# Nanobody variants against a DMSO reductase family chaperone

The surface this nanobody covers is made of helices and neighbouring loops, with charged and hydrophobic side chains lying close together. It belongs to a DMSO reductase family type II enzyme chaperone from Pseudomonadota. All structures and binding outcomes here are computed predictions, and none comes from an experiment.

Target sequence: MTAAHAPPMPAVARAEARGSIYRLAAAALGYPLAETQQAFADGRFHQSLDDAWQRLSGEPWPRLAPSASLTDLEVGYMATFIHGDKGKPRVPLVANAYPDLLAGLSPGSYLLNVQAFYRHFGLTAALGDEGLKDEPDHLVAMLEFCALLCHLERRALEGDADVSPYRRAQRDFLARCLGPLLHAVRESYARQRDLGLDATLEHLIETLPDWADRQCRALEAEVGPCPDPGSSKATPDTASQPLWD

Starting nanobody: EVQLVESGGGLVQPGGSLRLSCAASRFTFSIEYMYWVRQAPGKGLEWVSEISGLAGFTKYPDSVKGRFTISRDNAKNTLYLQMNSLRPEDTAVYYCAAELDSGLVSPGEPTYYRGQGTLVTVSS

This is the structural model for those sequences.
Amino acid sequence: MTAAHAPPMPAVARAEARGSIYRLAAAALGYPLAETQQAFADGRFHQSLDDAWQRLSGEPWPRLAPSASLTDLEVGYMATFIHGDKGKPRVPLVANAYPDLLAGLSPGSYLLNVQAFYRHFGLTAALGDEGLKDEPDHLVAMLEFCALLCHLERRALEGDADVSPYRRAQRDFLARCLGPLLHAVRESYARQRDLGLDATLEHLIETLPDWADRQCRALEAEVGPCPDPGSSKATPDTASQPLWD
Amino acid sequence: EVQLVESGGGLVQPGGSLRLSCAASRFTFSIEYMYWVRQAPGKGLEWVSEISGLAGFTKYPDSVKGRFTISRDNAKNTLYLQMNSLRPEDTAVYYCAAELDSGLVSPGEPTYYRGQGTLVTVSS
Repeated sequence: MTAAHAPPMPAVARAEARGSIYRLAAAALGYPLAETQQAFADGRFHQSLDDAWQRLSGEPWPRLAPSASLTDLEVGYMATFIHGDKGKPRVPLVANAYPDLLAGLSPGSYLLNVQAFYRHFGLTAALGDEGLKDEPDHLVAMLEFCALLCHLERRALEGDADVSPYRRAQRDFLARCLGPLLHAVRESYARQRDLGLDATLEHLIETLPDWADRQCRALEAEVGPCPDPGSSKATPDTASQPLWD
Repeated sequence: EVQLVESGGGLVQPGGSLRLSCAASRFTFSIEYMYWVRQAPGKGLEWVSEISGLAGFTKYPDSVKGRFTISRDNAKNTLYLQMNSLRPEDTAVYYCAAELDSGLVSPGEPTYYRGQGTLVTVSS
């Protein structure tokens, strides 16, 4: 055992830092809004992300030049995640666009697996025009779900309640859904050139896959390895058993 | 300072509907979890609905599930609550609330904010 690490930060502070990274990533990777570009330009986004990133990784988040305007942010975003050749995005943000992630499942079966995670925690998609109701496998939805799990873990810690269900859900969702999608998005982006994507978004795409792997391993150290065979890629009958103890 | 301004309350008969709105400003609305809470006469605050930032995940207590629908318009910084099949026990002051848990607030600032409220009276 090496003595290279400082004492572990309190569990509440770790859950808060993870949750912040998930929420900030979701905000950056959502369709650009004026508020988001302003937070890039005035340094608020960098300060918040750097603080959370250093707490969990021990390294600073780099200072990156923001897009000069909302228009520039939108152009790079559209060129990368919305537009592409033959009617497909150059870098899709939905998991069902990556056949290898489906592991032989139909897109519908994969979506049912993702929705089973959400339903276990009592979550439903918003009605009306808002939200990602029809894209439960969208990267932004997955990031926000992980942020919600970190919030629930924090509340359980503060109330001296059992945190294990929230940690197991994070472990399983990272291993089965979010982690694989992050890796696929990075691989897809690495094949592109000169799209004009904002530097913060580019760096998030490049760094989040390995960060997510580290979070999953940290959770496995706490609550055991993610269960595999028989259930790893398949949806259990949702009427018969919960996904977590 | 964060501002939350509710509107749309009023008097309605049992079985009726109302739609509440909340105009939000001076924070990054699109990434923050938003809430409706209510306070009936002589009672404490009761959570009514919750919605996440961009994905729009929603959650409701059993007392309103199936009757109330929370939604948001991030381009307009506006939160909504559609209330259907109203009952006399839904009579309350309804508040829009935000929990600024993203880390984009200044250090030392409060993380929970609530508007002034809008009165909903359900009475025959």

Numbering is sequential along each chain and follows no antibody scheme. Each mutant is made from, and compared with, the current lead: the best nanobody so far.

## Aspartate in place of Leu54, leucine in place of Gly56

In the binder's CDR2 loop, Leu54 rests on the target's Val140, and the backbones of Leu54 and Gly56 hydrogen-bond to target Glu144 and Ala126, respectively. What do aspartate at 54 and leucine at 56 do?

Computed binding drops sharply, and no reliable pose emerges. Aspartate may repel target Glu144, or leucine may not fit where glycine did.

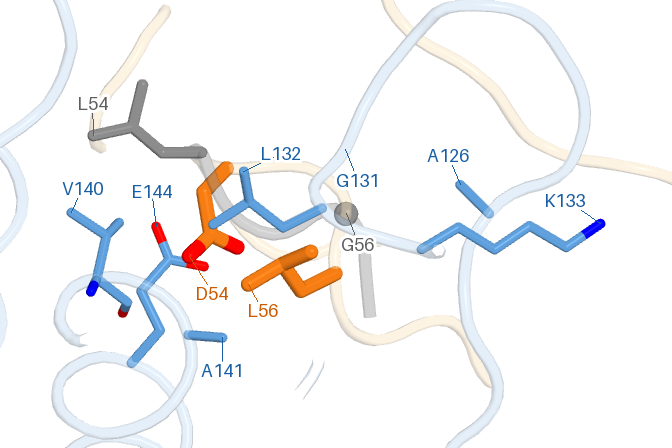
Aspartate 54 and leucine 56 are laid onto the lead's pose near target Ala126, Val140 and Glu144, with old side chains gray, new ones orange and target residues blue. Here and below, any dashes link polar atoms that lie close in one sampled model; the description keeps to bonds found in a majority of the models.

## Aspartate in place of Gly108

Gly108, in CDR3, has no lasting contact with the target. Does aspartate make a difference?

The mutant performs about as well as the lead in silico. Aspartate finds no steady partner either, which probably explains the tolerance.

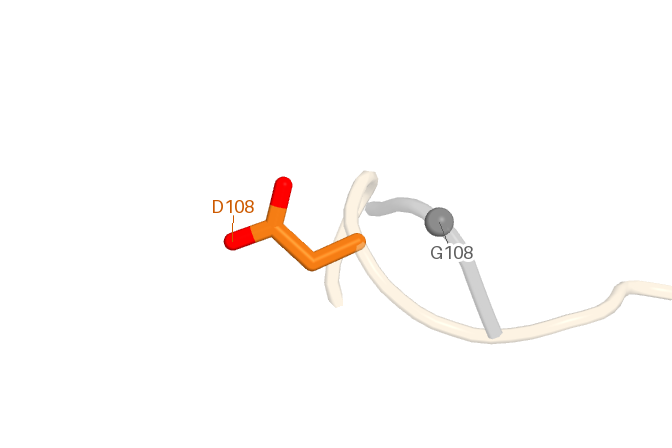
Aspartate replaces Gly108, with no target residue near enough to draw.

## Glutamine in place of Tyr33, aspartate in place of Ala55

Tyr33, in CDR1, lies against target Arg23 and Leu148 and hydrogen-bonds to the backbone of target Glu144 and Leu148. Ala55 nestles against target Ala141 and Glu144. How do glutamine and aspartate fare here?

They underperform badly in silico, leaving the binder's placement uncertain. Losing the aromatic ring could be responsible, as could setting an acid beside target Glu144.

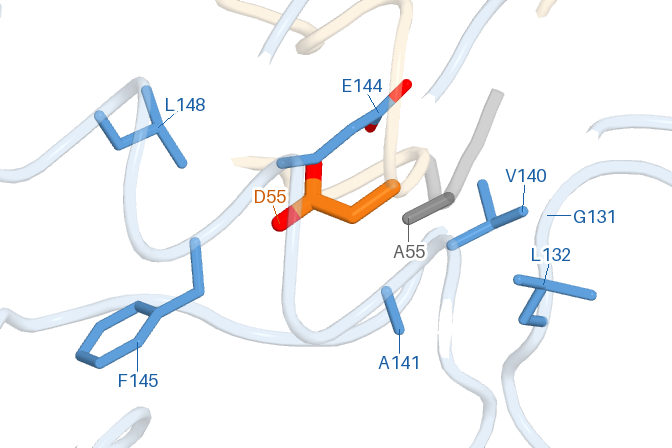
Aspartate in place of Ala55 is laid onto the lead's pose near target Ala141 and Glu144.

## Tyrosine in place of Thr58, asparagine in place of Lys59

Thr58 of CDR2 hydrogen-bonds to the backbone of target Thr124, while Lys59 grazes target Phe121 and Gly122. What happens with tyrosine and asparagine?

Computed binding goes down. Tyrosine leans on target Thr124 and Ala126 without threonine's hydrogen bonds, asparagine only brushes the same loop, and the binder shifts. The new packing may not repay the lost bonds.

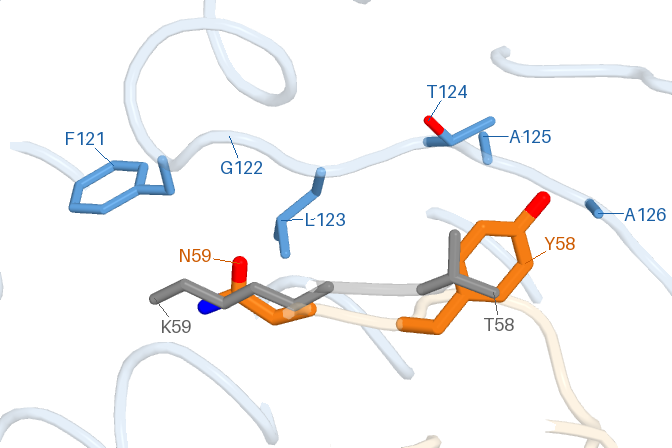
Tyrosine 58 and asparagine 59 appear with the target loop from Phe121 to Ala126.

## Glutamate in place of Ile31

Ile31 of CDR1 touches the target's Ala27. How does glutamate compare?

This single edit sends computed binding far down, and no dependable pose remains. A charged group is probably costly to bury against this nonpolar spot.

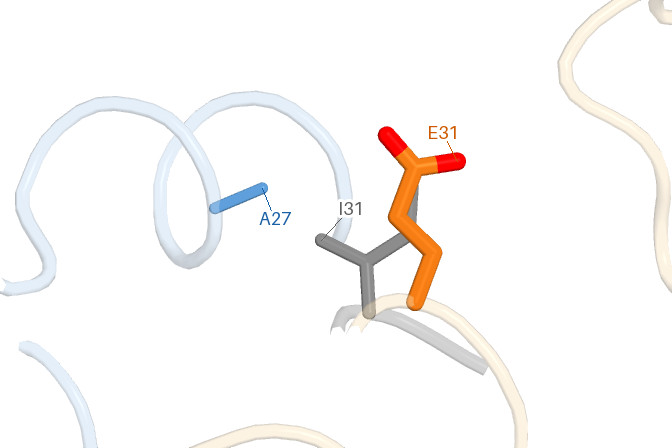
Glutamate in place of Ile31 is shown with target Ala27.

## Lysine in place of Asp101

Asp101 of CDR3 forms a salt bridge with target Arg154. What follows when lysine reverses the charge?

Computed binding hardly moves, and the lead stays. Lysine sits near the like charge of target Arg154 but pairs with target Glu16, while its backbone bonds to target Ser20. These gains plausibly offset the loss.

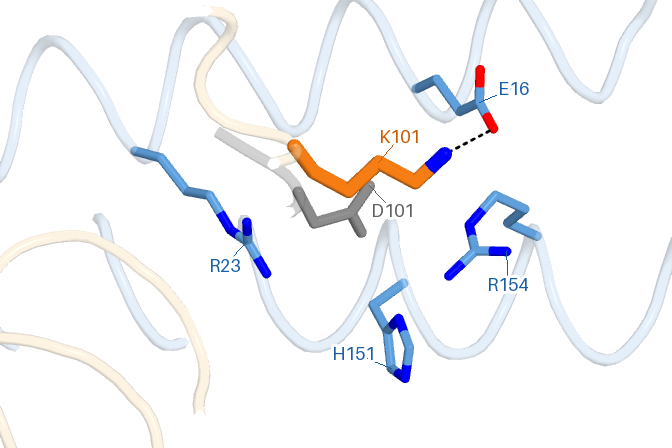
Lysine in place of Asp101 is shown among target Glu16, Arg23, His151 and Arg154.

## Histidine in place of Ala55, threonine in place of Gly103

Ala55 sits against target Ala141 and Glu144, and the backbone of Gly103 in CDR3 bonds to target Ser48. What comes of the larger histidine and threonine?

The result is roughly a tie in silico, and neither edit is kept. Histidine meets target Val140, threonine touches target Ser48, and the backbone bonds to target Glu144 and Ser48 survive. A shift in pose seems to accommodate the bulk.

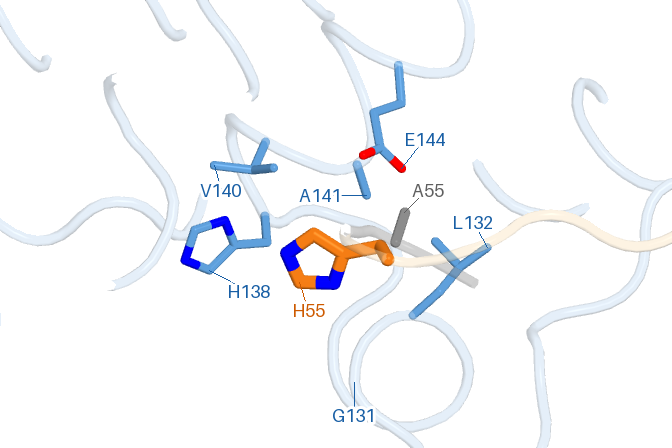
Histidine in place of Ala55 appears with target Val140, Ala141 and Glu144.

## Glycine in place of Phe57, tyrosine in place of Asp101

Phe57 of CDR2 lies among target Tyr118, Leu123, Ala141, Glu144, Phe145 and Leu148, while Asp101 pairs with target Arg154. Where do glycine and tyrosine leave the design?

It underperforms severely in silico, with no trustworthy pose. Since position 101 tolerates lysine, removing the ring from its largely hydrophobic pocket is the likelier cause, though tyrosine may contribute.

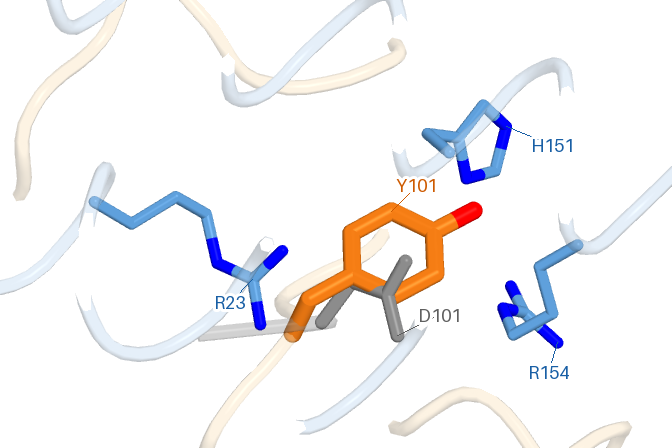
Tyrosine in place of Asp101 is drawn with target Arg23, His151 and Arg154.

## Isoleucine in place of Gly53, phenylalanine in place of Leu54

Gly53 of CDR2 just reaches target Glu144, and Leu54 contacts target Val140. What is the effect of isoleucine and phenylalanine?

Computed binding falls. Isoleucine reaches target Arg23 and phenylalanine adds target Gly30, but the binder's Ala55 loses a backbone bond to target Leu132, and its Leu104 leaves target Leu24. The pair may be too bulky for this turn.

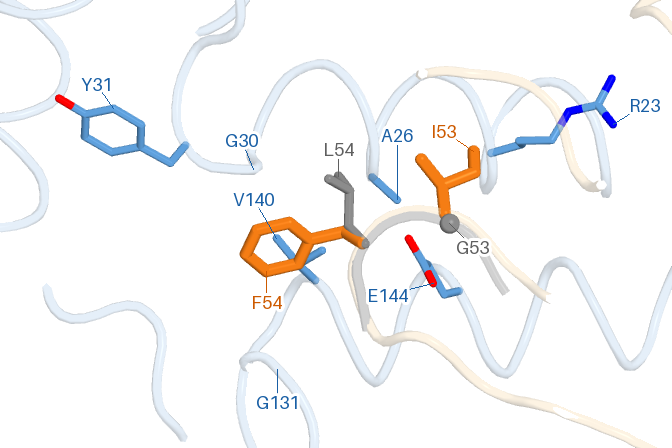
Isoleucine 53 and phenylalanine 54 appear with target Arg23, Gly30, Val140 and Glu144.

## Glutamate in place of Phe57, serine in place of Thr58

Phe57 occupies the pocket around target Phe145, and Thr58 bonds to target Thr124. How does a mutant with glutamate and serine perform?

Computed binding plunges, and the complex cannot be placed with confidence. Serine keeps a hydroxyl, so suspicion falls mainly on exchanging the ring for a charge.

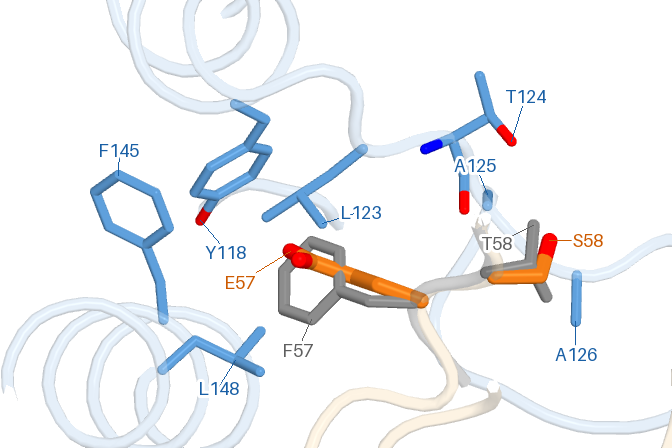
Glutamate 57 and serine 58 are laid onto the lead's pose near target Tyr118, Thr124, Phe145 and Leu148.

## Phenylalanine in place of Tyr33, valine in place of Leu54

Tyr33 touches target Arg23 and Leu148 and bonds to the target's backbone, while Leu54 meets target Val140. What do phenylalanine and valine bring?

Computed binding rises greatly, and this mutant becomes the current lead. Phenylalanine gives up the hydrogen bonds but adds target Ala147, valine adds target Ala27, and the binder's Gly53 gains a backbone bond to target Glu144. Trimmer nonpolar side chains may seat better against the helices, although neither edit can be credited alone.

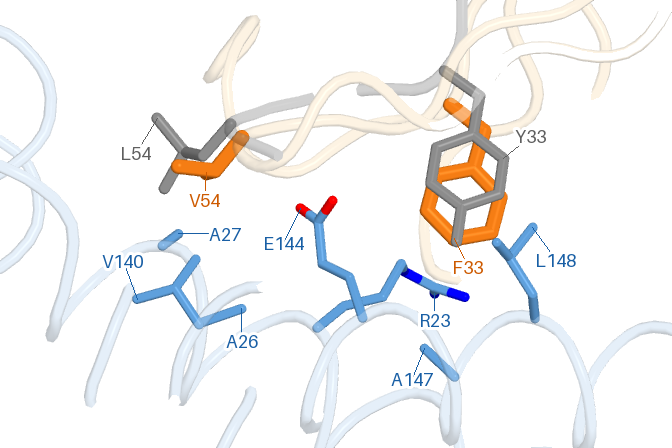
Phenylalanine 33 and valine 54 are shown with target Arg23, Ala27, Val140, Ala147 and Leu148.

## Leucine in place of Thr28

In the current lead, Thr28 of CDR1 touches target Glu35 and hydrogen-bonds to target Arg44. How does leucine, with no hydroxyl, fare?

It outperforms threonine in silico and is carried forward. Leucine lies against target Glu35 and Ala39, suggesting that wider nonpolar contact outweighs the hydrogen bond.

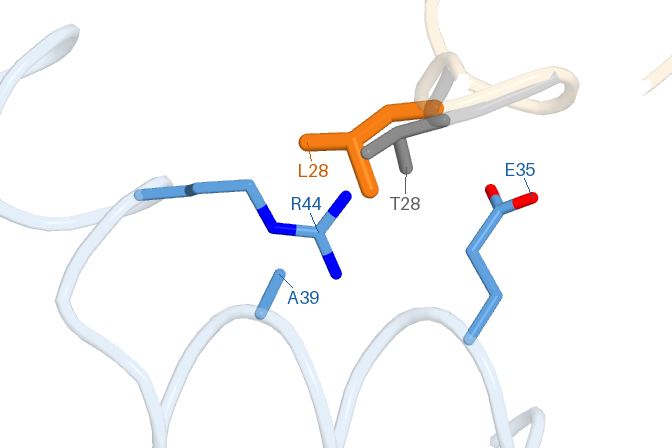
Leucine in place of Thr28 appears with target Glu35, Ala39 and Arg44.

## Alanine in place of Glu32, proline in place of Ser106

Glu32 of CDR1 now only skims target Arg23, and Ser106 of CDR3 has no regular target partner. Do alanine and proline change anything?

Computed binding goes up, and both edits join the lead. Neither new residue holds a steady contact, though the binder's Phe33 and Ser52 gain packing against target Glu144, and Ser52 against target Leu148 too. Direct contacts do not explain the gain; an effect on loop shape is possible.

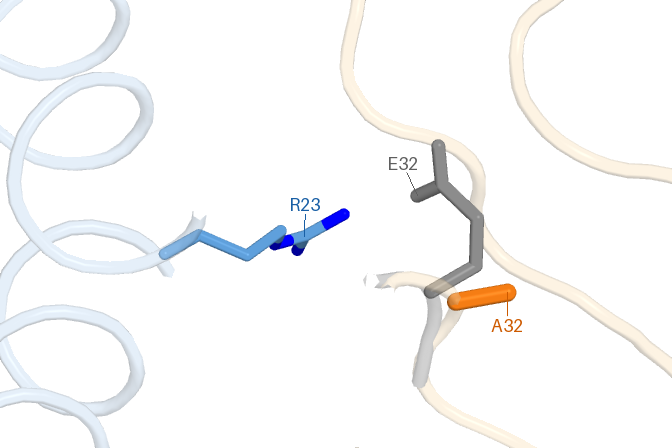
Alanine in place of Glu32 is shown with target Arg23.

## Histidine in place of Gly53, aspartate in place of Ala55

Both Gly53 and Ala55 offer backbone hydrogen bonds to target Glu144, and Ala55 also touches target Ala141. What results from histidine and aspartate?

The mutant underperforms by a wide margin in silico. Histidine presses on target Arg23 and Glu144 without glycine's bond, aspartate moves its packing to target Leu132, and the binder's Phe57 loses target Leu148. Crowding and charge repulsion around target Glu144 are both plausible.

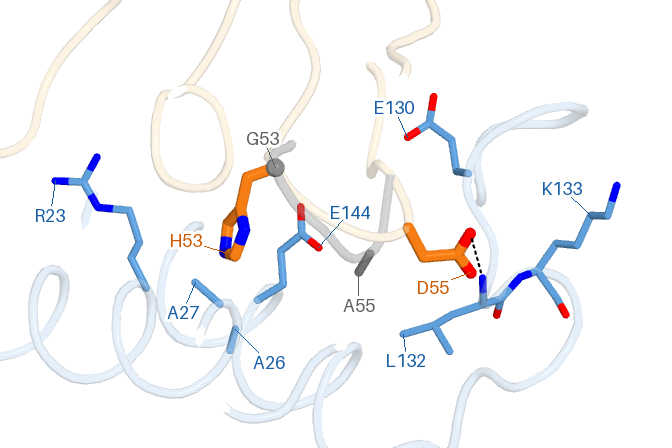
Histidine 53 and aspartate 55 appear with target Arg23, Leu132 and Glu144.

## Tyrosine in place of Ser52, lysine in place of Thr58

Ser52 of CDR2 hydrogen-bonds to target Glu144 and touches target Leu148, while Thr58 holds target Thr124 through both backbone and side chain. How do tyrosine and lysine compare?

Computed binding declines. Tyrosine reaches target Leu123 and lysine forms a salt bridge with target Glu130, but both original side-chain hydrogen bonds vanish. The binder's Phe33 and Val54 also lose some packing partners, so the larger residues may unsettle the fit.

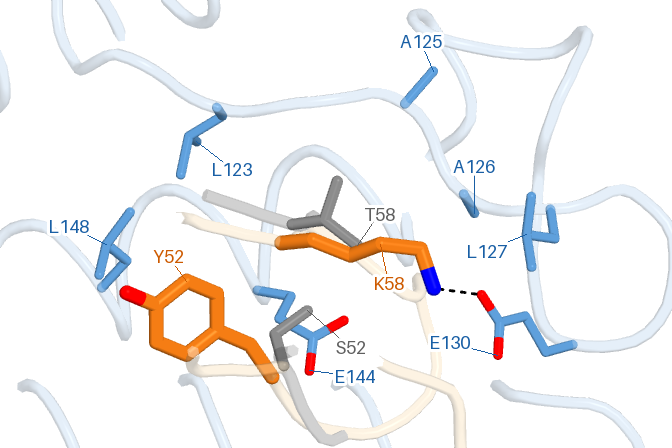
Tyrosine 52 and lysine 58 are drawn with target Leu123, Glu130, Glu144 and Leu148.

## The best design and what the target wants

The best design far outperforms the start in silico. It carries leucine in place of Thr28, alanine in place of Glu32, phenylalanine in place of Tyr33, valine in place of Leu54 and proline in place of Ser106.

Final nanobody: EVQLVESGGGLVQPGGSLRLSCAASRFLFSIAFMYWVRQAPGKGLEWVSEISGVAGFTKYPDSVKGRFTISRDNAKNTLYLQMNSLRPEDTAVYYCAAELDSGLVPPGEPTYYRGQGTLVTVSS

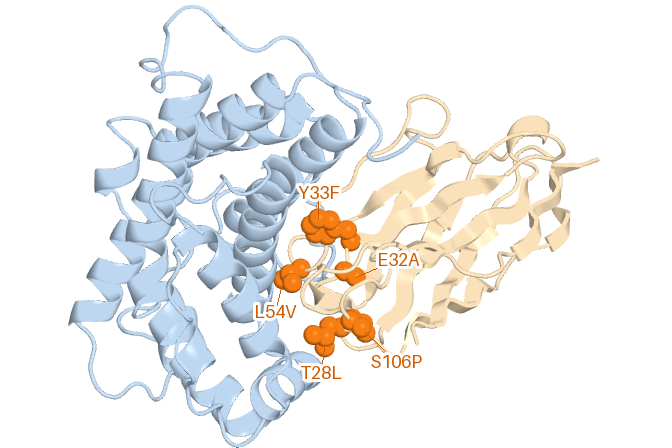
The final complex shows the target in pale blue and the binder in pale orange, with side chains that differ from the start as orange spheres.

The predictions favor a nonpolar binding face: Phe57 in the pocket by target Phe145, Phe33 against target Ala147 and Leu148, Ile31 and Val54 by target Ala27, and Leu28 by target Ala39. They also favor a compact turn from binder Ser52 to Gly56, which surrounds target Glu144 with hydrogen bonds, and Thr58 bonded along target Thr124. The binder's Ala32 and Pro106 are favored as a pair, while positions 101 and 108 tolerate lysine and aspartate, respectively.

The predictions argue against glutamate at binder position 31. From paired edits, and so with less certainty, they also argue against acids at 54, 55 or 57, loss of the ring at 33 or 57, and bulky side chains at 52, 53, 56 or 58.